# A nanobody against a PB1 domain-containing protein

The target was a PB1 domain-containing protein from the fungal family Physalacriaceae, possibly just one domain of it.

Target sequence: MSTDTDTTATSTSTTDAPKPKYIIAFKGVKRVFLQWPDVADYDALFITLNQHFPEIKPEYKDSYAIQTNDLDICGGIYVDIPRELWGNMGAQISRIRIMDKRESFFVVVLLGLKFYQILMNIEY

Starting nanobody: QVQLVESGGGLVQAGGSLRLSCAASGSITEIIGMGWYRQAPGKQRELVAAIYHSGITNYADSVKGRFTISRDNAKNTVYLQMNSLKPGDTAVYYCNLKSLRGGIRAEYWGQGTQVTVSS

In silico complex, binder last:
């Protein structure tokens, strides 16, 4: 019986309060938990990543790709998340890979140089 | 809806100081960042300073060491302390708020406040 004061308690913040959401971010073998509200802004993401991955400088954020495989449409393959989609897609996923675009390009160039050396059969 | 009210702009001599305030009101959800952008005539709007949910800050290189962003979470207010002002800081300064609603990012802008630095 006695429900006259129940209205204020039932409008509690616990049902409306957002629960913490975490994203695992990794580069190479290092993995770290990030809280979604801390990284939902793309610039904040890179400042936060720099705290855990010192080689990731926020001023060079365009040299990196943020990737996920955490959606069914990815088919288990890591796919780039464009900057303009981060705010929406980051809310729906729980893991990202940070890929250095320059490292992929550099490996291709080095392999090309090695192949050229083999073809020319040049010795010093 | 969220409304942003800027204050503290005006005319100041080079080398002087101003303090901008921006108060957010209305249906405020989870704030992920607040900050200041500026736009001078004939230029694109550029970031000046931002403060994020975690307390991390971001500054444009041109203002580092001279400007300080801070916030008062109880009042949903962000401040920009601008010291050692230069004529090149003359612009309209806009408050910006980024929030999450149901996990989705939303962005709000103030109407702007003029800052004029005379030599």
């Amino acid at each position: 019986m006695s429900t006259d004061t129940d209205t204020t308690a039932t409008s509690t913040s616990t049902t409306d309060a957002p629960k913490p959401k975490y994203i695992i971010a990794f580069k190479g073998v290092k993995r770290v938990f990030l809280q979604w509200p801390d990284v939902a802004d793309y610039d904040a993401l890179f400042i936060t990543l720099n705290q855990h991955f010192p080689e990731i400088k926020p001023e060079y954020k365009d040299s990196y790709a943020i990737q996920t495989n955490d959606l069914d449409i990815c088919g288990g393959i890591y796919v780039d998340i464009p900057r303009e989609l981060w705010g929406n897609m980051g809310a729906q996923i729980s893991r990202i890979r940070i890929m250095d675009k320059r490292e992929s390009f550099f490996v291709v160039v080095l392999l090309g140089l090695k192949f050229y050396q083999i073809l020319m059969n040049i010795e010093y | 809806q969220v409304q942003l009210v800027e204050s503290g702009g005006g005319l100041v001599q080079a080398g002087g100081s101003l303090r901008l305030s921006c108060a957010a009101s209305g249906s405020i959800t989870e704030i992920i960042g607040m900050g200041w952008y500026r736009q001078a005539p004939g230029k694109q709007r550029e970031l000046v300073a931002a403060i994020y949910h975690s307390g991390i800050t971001n500054y444009a290189d041109s203002v580092k060491g001279r400007f300080t962003i801070s916030r008062d979470n109880a009042k949903n207010t962000v401040y920009l302390q601008m010291n050692s002002l230069k004529p090149g800081d003359t612009a309209v300064y806009y408050c910006n708020l980024k929030s999450l609603r149901g996990g989705i990012r939303a962005e709000y802008w103030g109407q702007g406040t003029q800052v004029t630095v005379s030599s």

The site was a mostly helical stretch combining nonpolar residues (P37, A40, A44, I47) with the acidic D38 and D41. All structures and effects on binding here were computed, not measured. Numbering is sequential along each chain, not by an antibody scheme.

Initially, the binder's E30, I32, H53 and L100 surrounded target P37, with H53 also hydrogen-bonding to D38. Binder Y52 lay over D41 and A44, I56 and N58 met I47, and K98 formed a salt bridge with D41. Each mutant was made from, and compared with, the baseline, meaning the best design up to then.

## The loops around target P37 to I47

Within the binder's CDR3, changing G to D at position 102 left predicted affinity about the same. Neither residue made steady contact with the target, which probably explains why the charge was tolerated. Binder K98 lost its packing against D41, and the baseline stayed as it was.

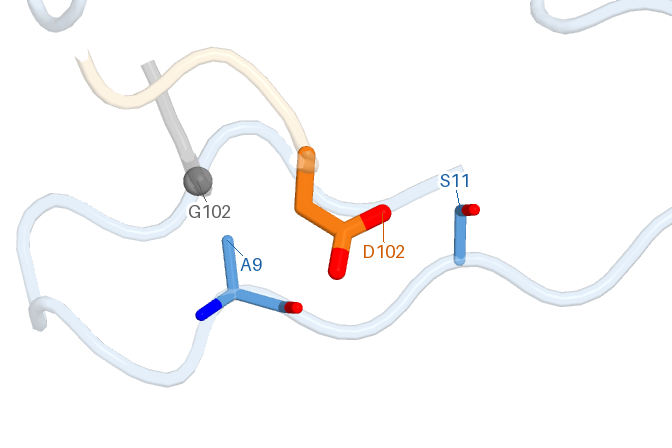
G to D at position 102 with target A9 and S11, showing the old side chain in gray, the new in orange and the target in blue. These views use one predicted model apiece and draw its polar contacts as dashes; the discussion ignores those that don't recur across predictions.

The binder was next modified by I to F at position 32 in CDR1 and I to M at position 56 in CDR2, and its predicted affinity fell sharply. I32 had rested on target P37 and A40, and I56 on I47, but the mutant could not be placed reliably. Both replacements were hydrophobic, so shape may have mattered, though either could have been responsible.

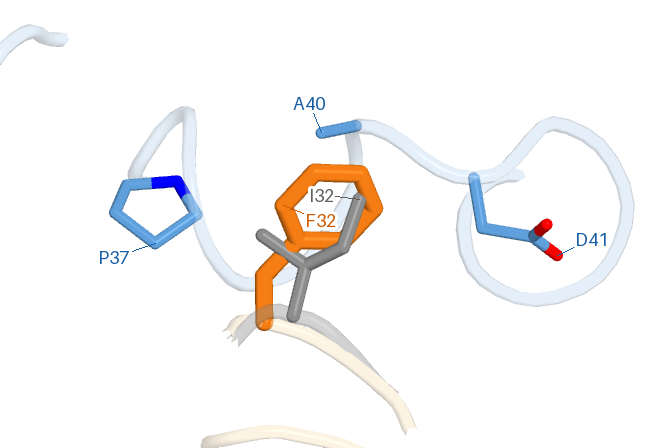
I to F at position 32, with target P37, A40 and D41.

Think of Y to N at position 52 in CDR2 as a large downgrade to predicted binding. The tyrosine had covered target D41 and A44, and with asparagine no dependable complex emerged. A short amide presumably could not replace the ring's broad surface.

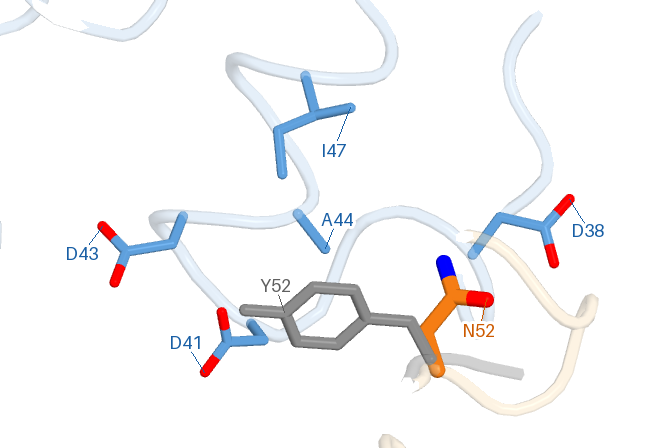
Y to N at position 52, laid onto the baseline pose, with target D41, A44 and I47.

Introducing I to Y at position 56 with L to F at position 100 in CDR3 greatly lowered predicted binding. The aliphatic originals had fitted against target I47 and P37 respectively, whereas the mutant's placement was uncertain. Either ring may have been too bulky.

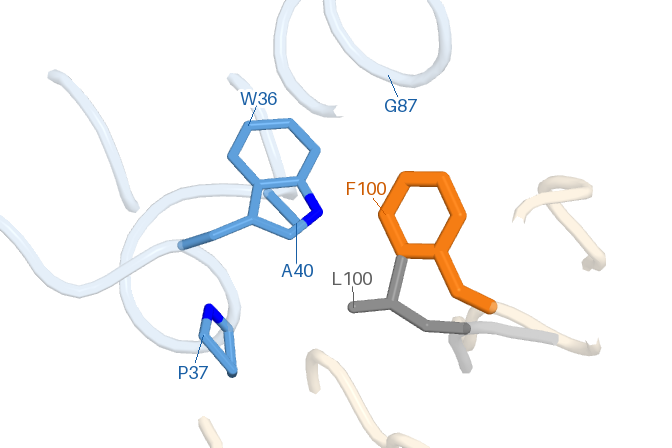
L to F at position 100, laid onto the baseline pose, with target W36, P37 and A40.

Changing Y to F at position 52 strongly decreased predicted affinity. Only the hydroxyl was removed, yet no trustworthy pose remained. Since asparagine had also fared badly, the site seemed to need the ring and hydroxyl together, perhaps because the polar tip suited acidic target D41. The starting model showed no hydrogen bond there to confirm this.

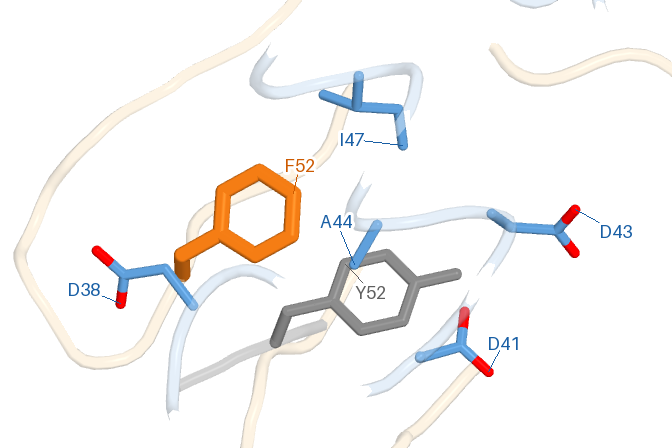
Y to F at position 52, with target D41, D43 and A44.

With E to D at position 30 in CDR1 and N to L at position 58 in CDR2, predicted affinity dropped steeply. E30 had reached target P37 and N58 had lain against I47, but the mutant had no well-defined binding mode. Shortening the acid or losing the amide could each have been the cause.

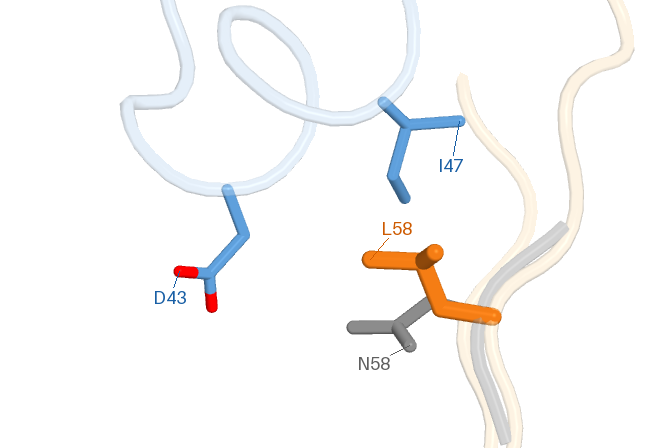
N to L at position 58, laid onto the baseline pose, with target D43 and I47.

## CDR3 and the target helix at G87 to A91

I to L at position 104 in CDR3 was an upgrade to predicted binding and became the baseline. Both isomers only grazed target N88, and binder K98 lost its packing against D41, so the contacts did not explain the gain. Moving the branch point away from the backbone may have eased the loop's conformation.

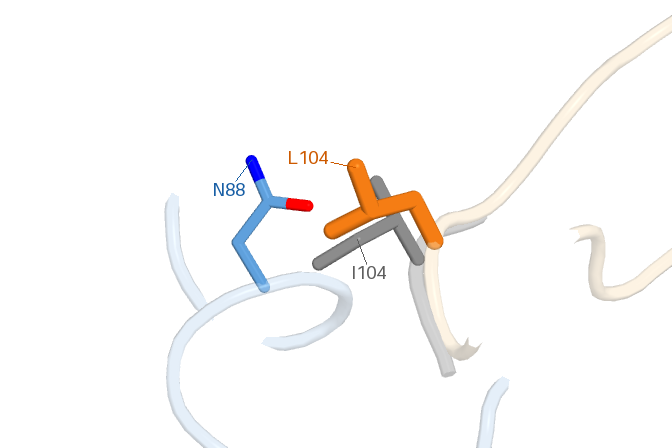
I to L at position 104, with target N88.

Introducing I to R at position 56 and L to G at position 104 lowered predicted binding severely. The mutant could not be positioned with any certainty. It put a charge where I56 had met hydrophobic target I47 and added flexibility where L104 had brushed N88, either of which might have been costly.

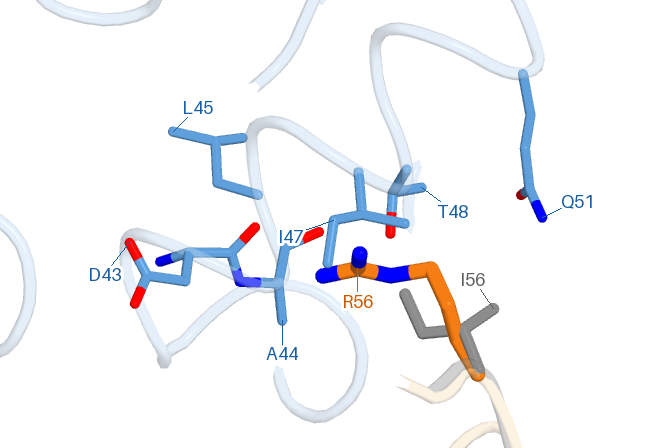
I to R at position 56, laid onto the baseline pose, with target A44, I47 and Q51.

Changing G to Y at position 103 and L to M at position 104 scarcely altered predicted affinity, so neither was kept. G103 had only skimmed target W36, G87 and A91, while the tyrosine settled against A91. M104 stayed as marginal to N88 as leucine had been, and the added packing brought no evident net benefit.

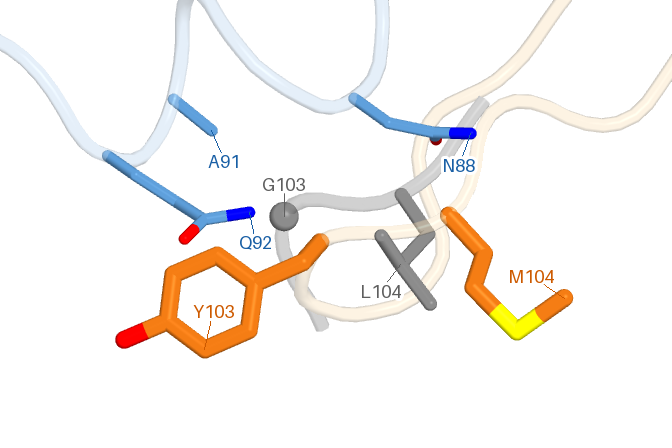
G to Y at position 103 and L to M at position 104, with target N88, A91 and Q92.

Through I to Y at position 32 and G to N at position 103, predicted affinity rose, and both entered the baseline. Y32 kept the contacts with target P37 and A40 and extended to D41, a mixed surface plausibly suited to a ring with a polar tip. N103 lay against K21 and W36, with a backbone hydrogen bond to W36.

Elsewhere, binder R105 came against A40 and hydrogen-bonded to its backbone, while K98 traded its D41 salt bridge for packing. Neither mutation could be credited separately.

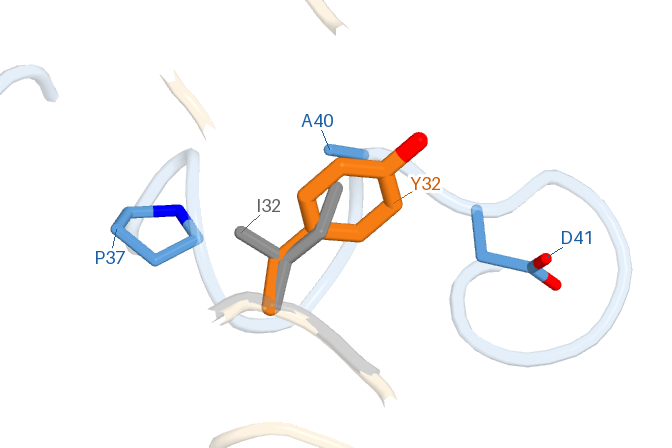
I to Y at position 32, with the old binder laid onto the new pose beside target P37, A40 and D41.

## The flanks of the interface

Pairing G to I at position 55 with I to Y at position 56 was a major downgrade to predicted binding. G55 had made no lasting target contact, while I56 had by then covered A44 and I47. The mutant gave no credible pose, perhaps because the CDR2 turn needed glycine or because tyrosine fitted poorly.

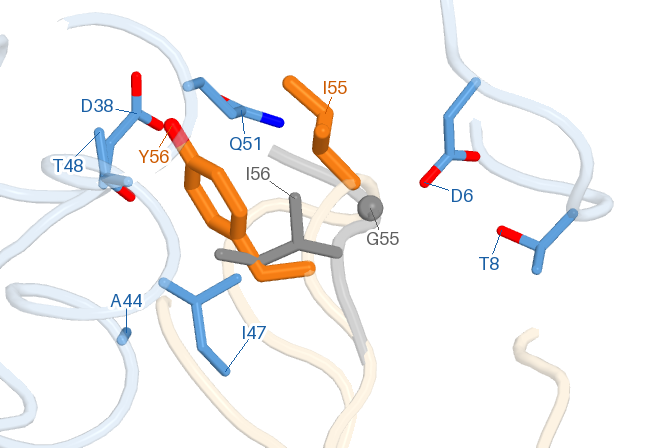
G to I at position 55 and I to Y at position 56, laid onto the baseline pose, with target D38, A44 and I47.

Introducing S to L at position 99 and R to P at position 105 greatly raised predicted binding, and both were carried forward. Neither residue at position 99 engaged the target steadily. P105 gave up arginine's hydrogen bond and packing at target A40 but stayed against G87.

Meanwhile, binder K98 recovered its salt bridge with D41, and L104 came to rest on A91. I would infer a better-organized CDR3, since proline restricts the backbone, though L99 may have contributed as well.

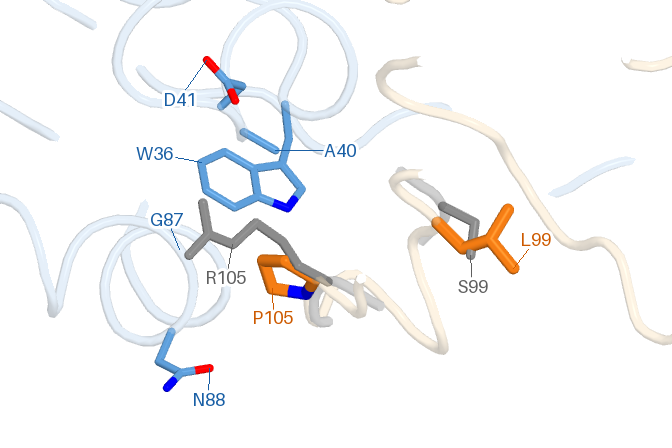
S to L at position 99 and R to P at position 105, with target A40, D41 and G87.

Within CDR1, changing T to S at position 29 made little difference to predicted affinity and was not adopted. Neither side chain held a target contact, so the lost methyl group probably had little role in binding.

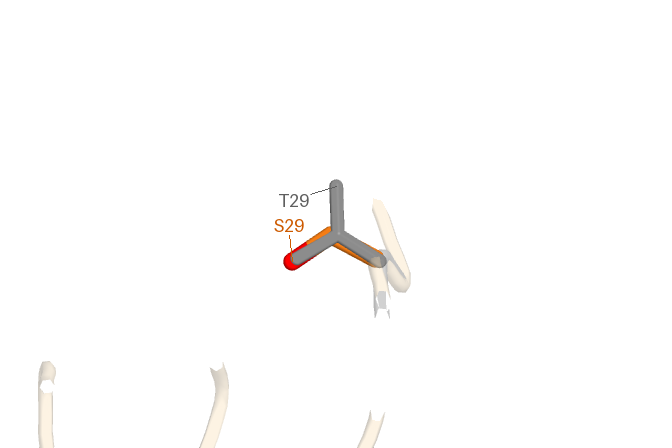
T to S at position 29, with no target residue close enough to draw.

## The contacts near target W36, P37 and D38

With N to H at position 58 and N to S at position 103, predicted affinity fell a long way. H58 kept target I47 and reached target P58. S103 retained the backbone hydrogen bond to W36 but lost the packing against K21 and W36.

Binder Y32 gained a hydrogen bond to D41, Y52 reached I47, and I56 reached Q51. However, E30 left P37, Y52 left D41, and S54 left D38. The binder seemed to have shifted along the helix, and the new contacts apparently did not compensate.

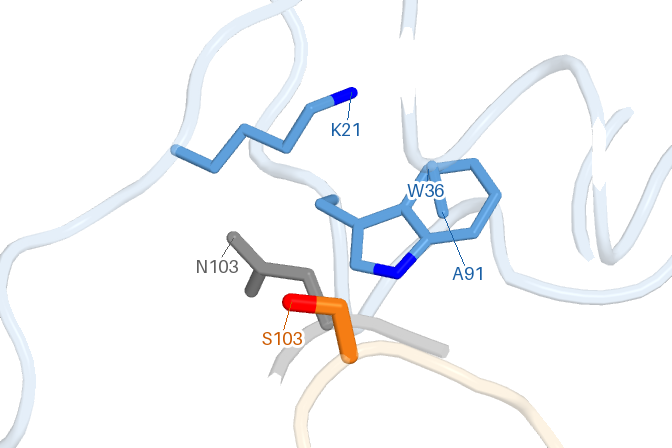
N to S at position 103, with target K21, W36 and A91.

H to L at position 53 with K to R at position 98 was a large downgrade to predicted binding. L53 still touched target P37 but could not hydrogen-bond to D38, and binder S54 also lost D38. R98 kept the D41 salt bridge without lysine's packing, while Y52 gained a hydrogen bond to D41. Losing the hold on D38 was a plausible cause, but the arginine could not be excluded.

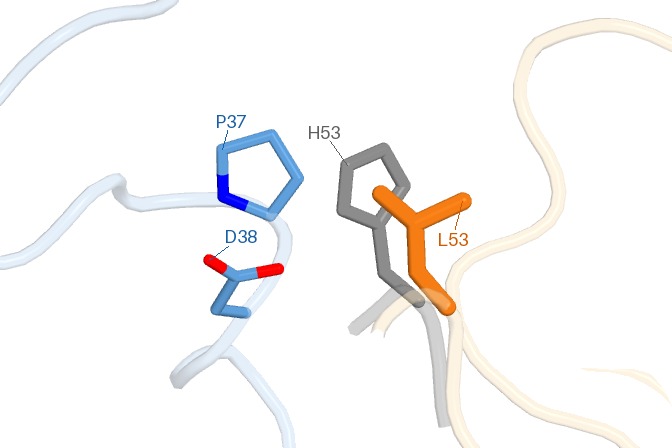
H to L at position 53, with target P37 and D38.

Introducing L to Y at position 100 and L to F at position 104 sharply lowered predicted binding. L100 had nestled against target W36 and P37, and L104 against A91, but no reliable complex was found for the mutant. The larger rings may have crowded these contacts.

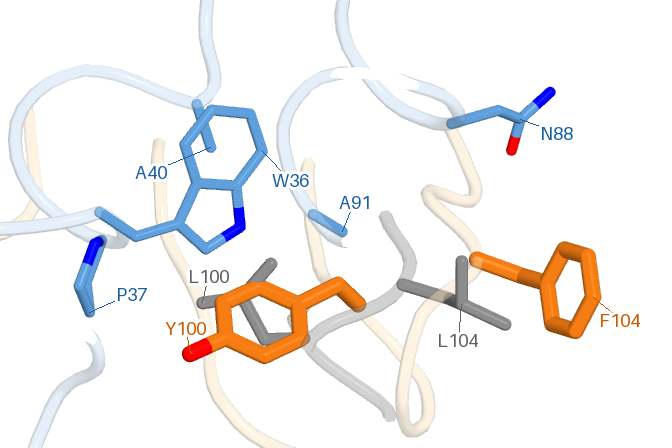
L to Y at position 100 and L to F at position 104, with target W36, P37 and A91.

## The whole interface

The best design carried I to Y at position 32, S to L at 99, G to N at 103, I to L at 104 and R to P at 105. It had a confidently modelled interface and far better predicted binding than the start.

Final nanobody: QVQLVESGGGLVQAGGSLRLSCAASGSITEIYGMGWYRQAPGKQRELVAAIYHSGITNYADSVKGRFTISRDNAKNTVYLQMNSLKPGDTAVYYCNLKLLRGNLPAEYWGQGTQVTVSS

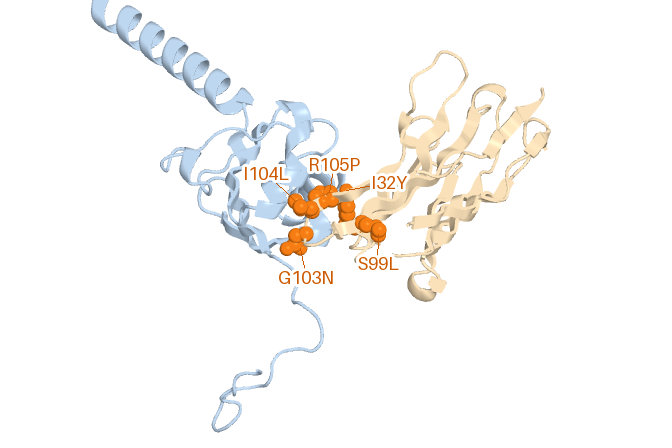
The final complex, with the target pale blue, the binder pale orange and the mutated side chains as orange spheres.

The predictions favored tyrosine at binder position 52, over target D41 and A44, and this was the clearest requirement. They also favored polar partners for the target's acids, H53 for D38 and K98 for D41, with E30 beside P37 and Y32 spanning P37, A40 and D41. Aliphatic side chains suited the nonpolar patches, with I56 on I47, supported by N58, and L100 on W36 and P37. Along CDR3, the preferred arrangement put N103 against K21 and W36, L104 on A91 and P105 on G87, alongside the non-contacting L99.

The predictions argued against replacing Y52, even with phenylalanine. More tentatively, because those mutations came in pairs, they disfavored replacing I56, putting an aromatic ring at position 100, shortening N103, or giving up the hydrogen bond from H53 to target D38.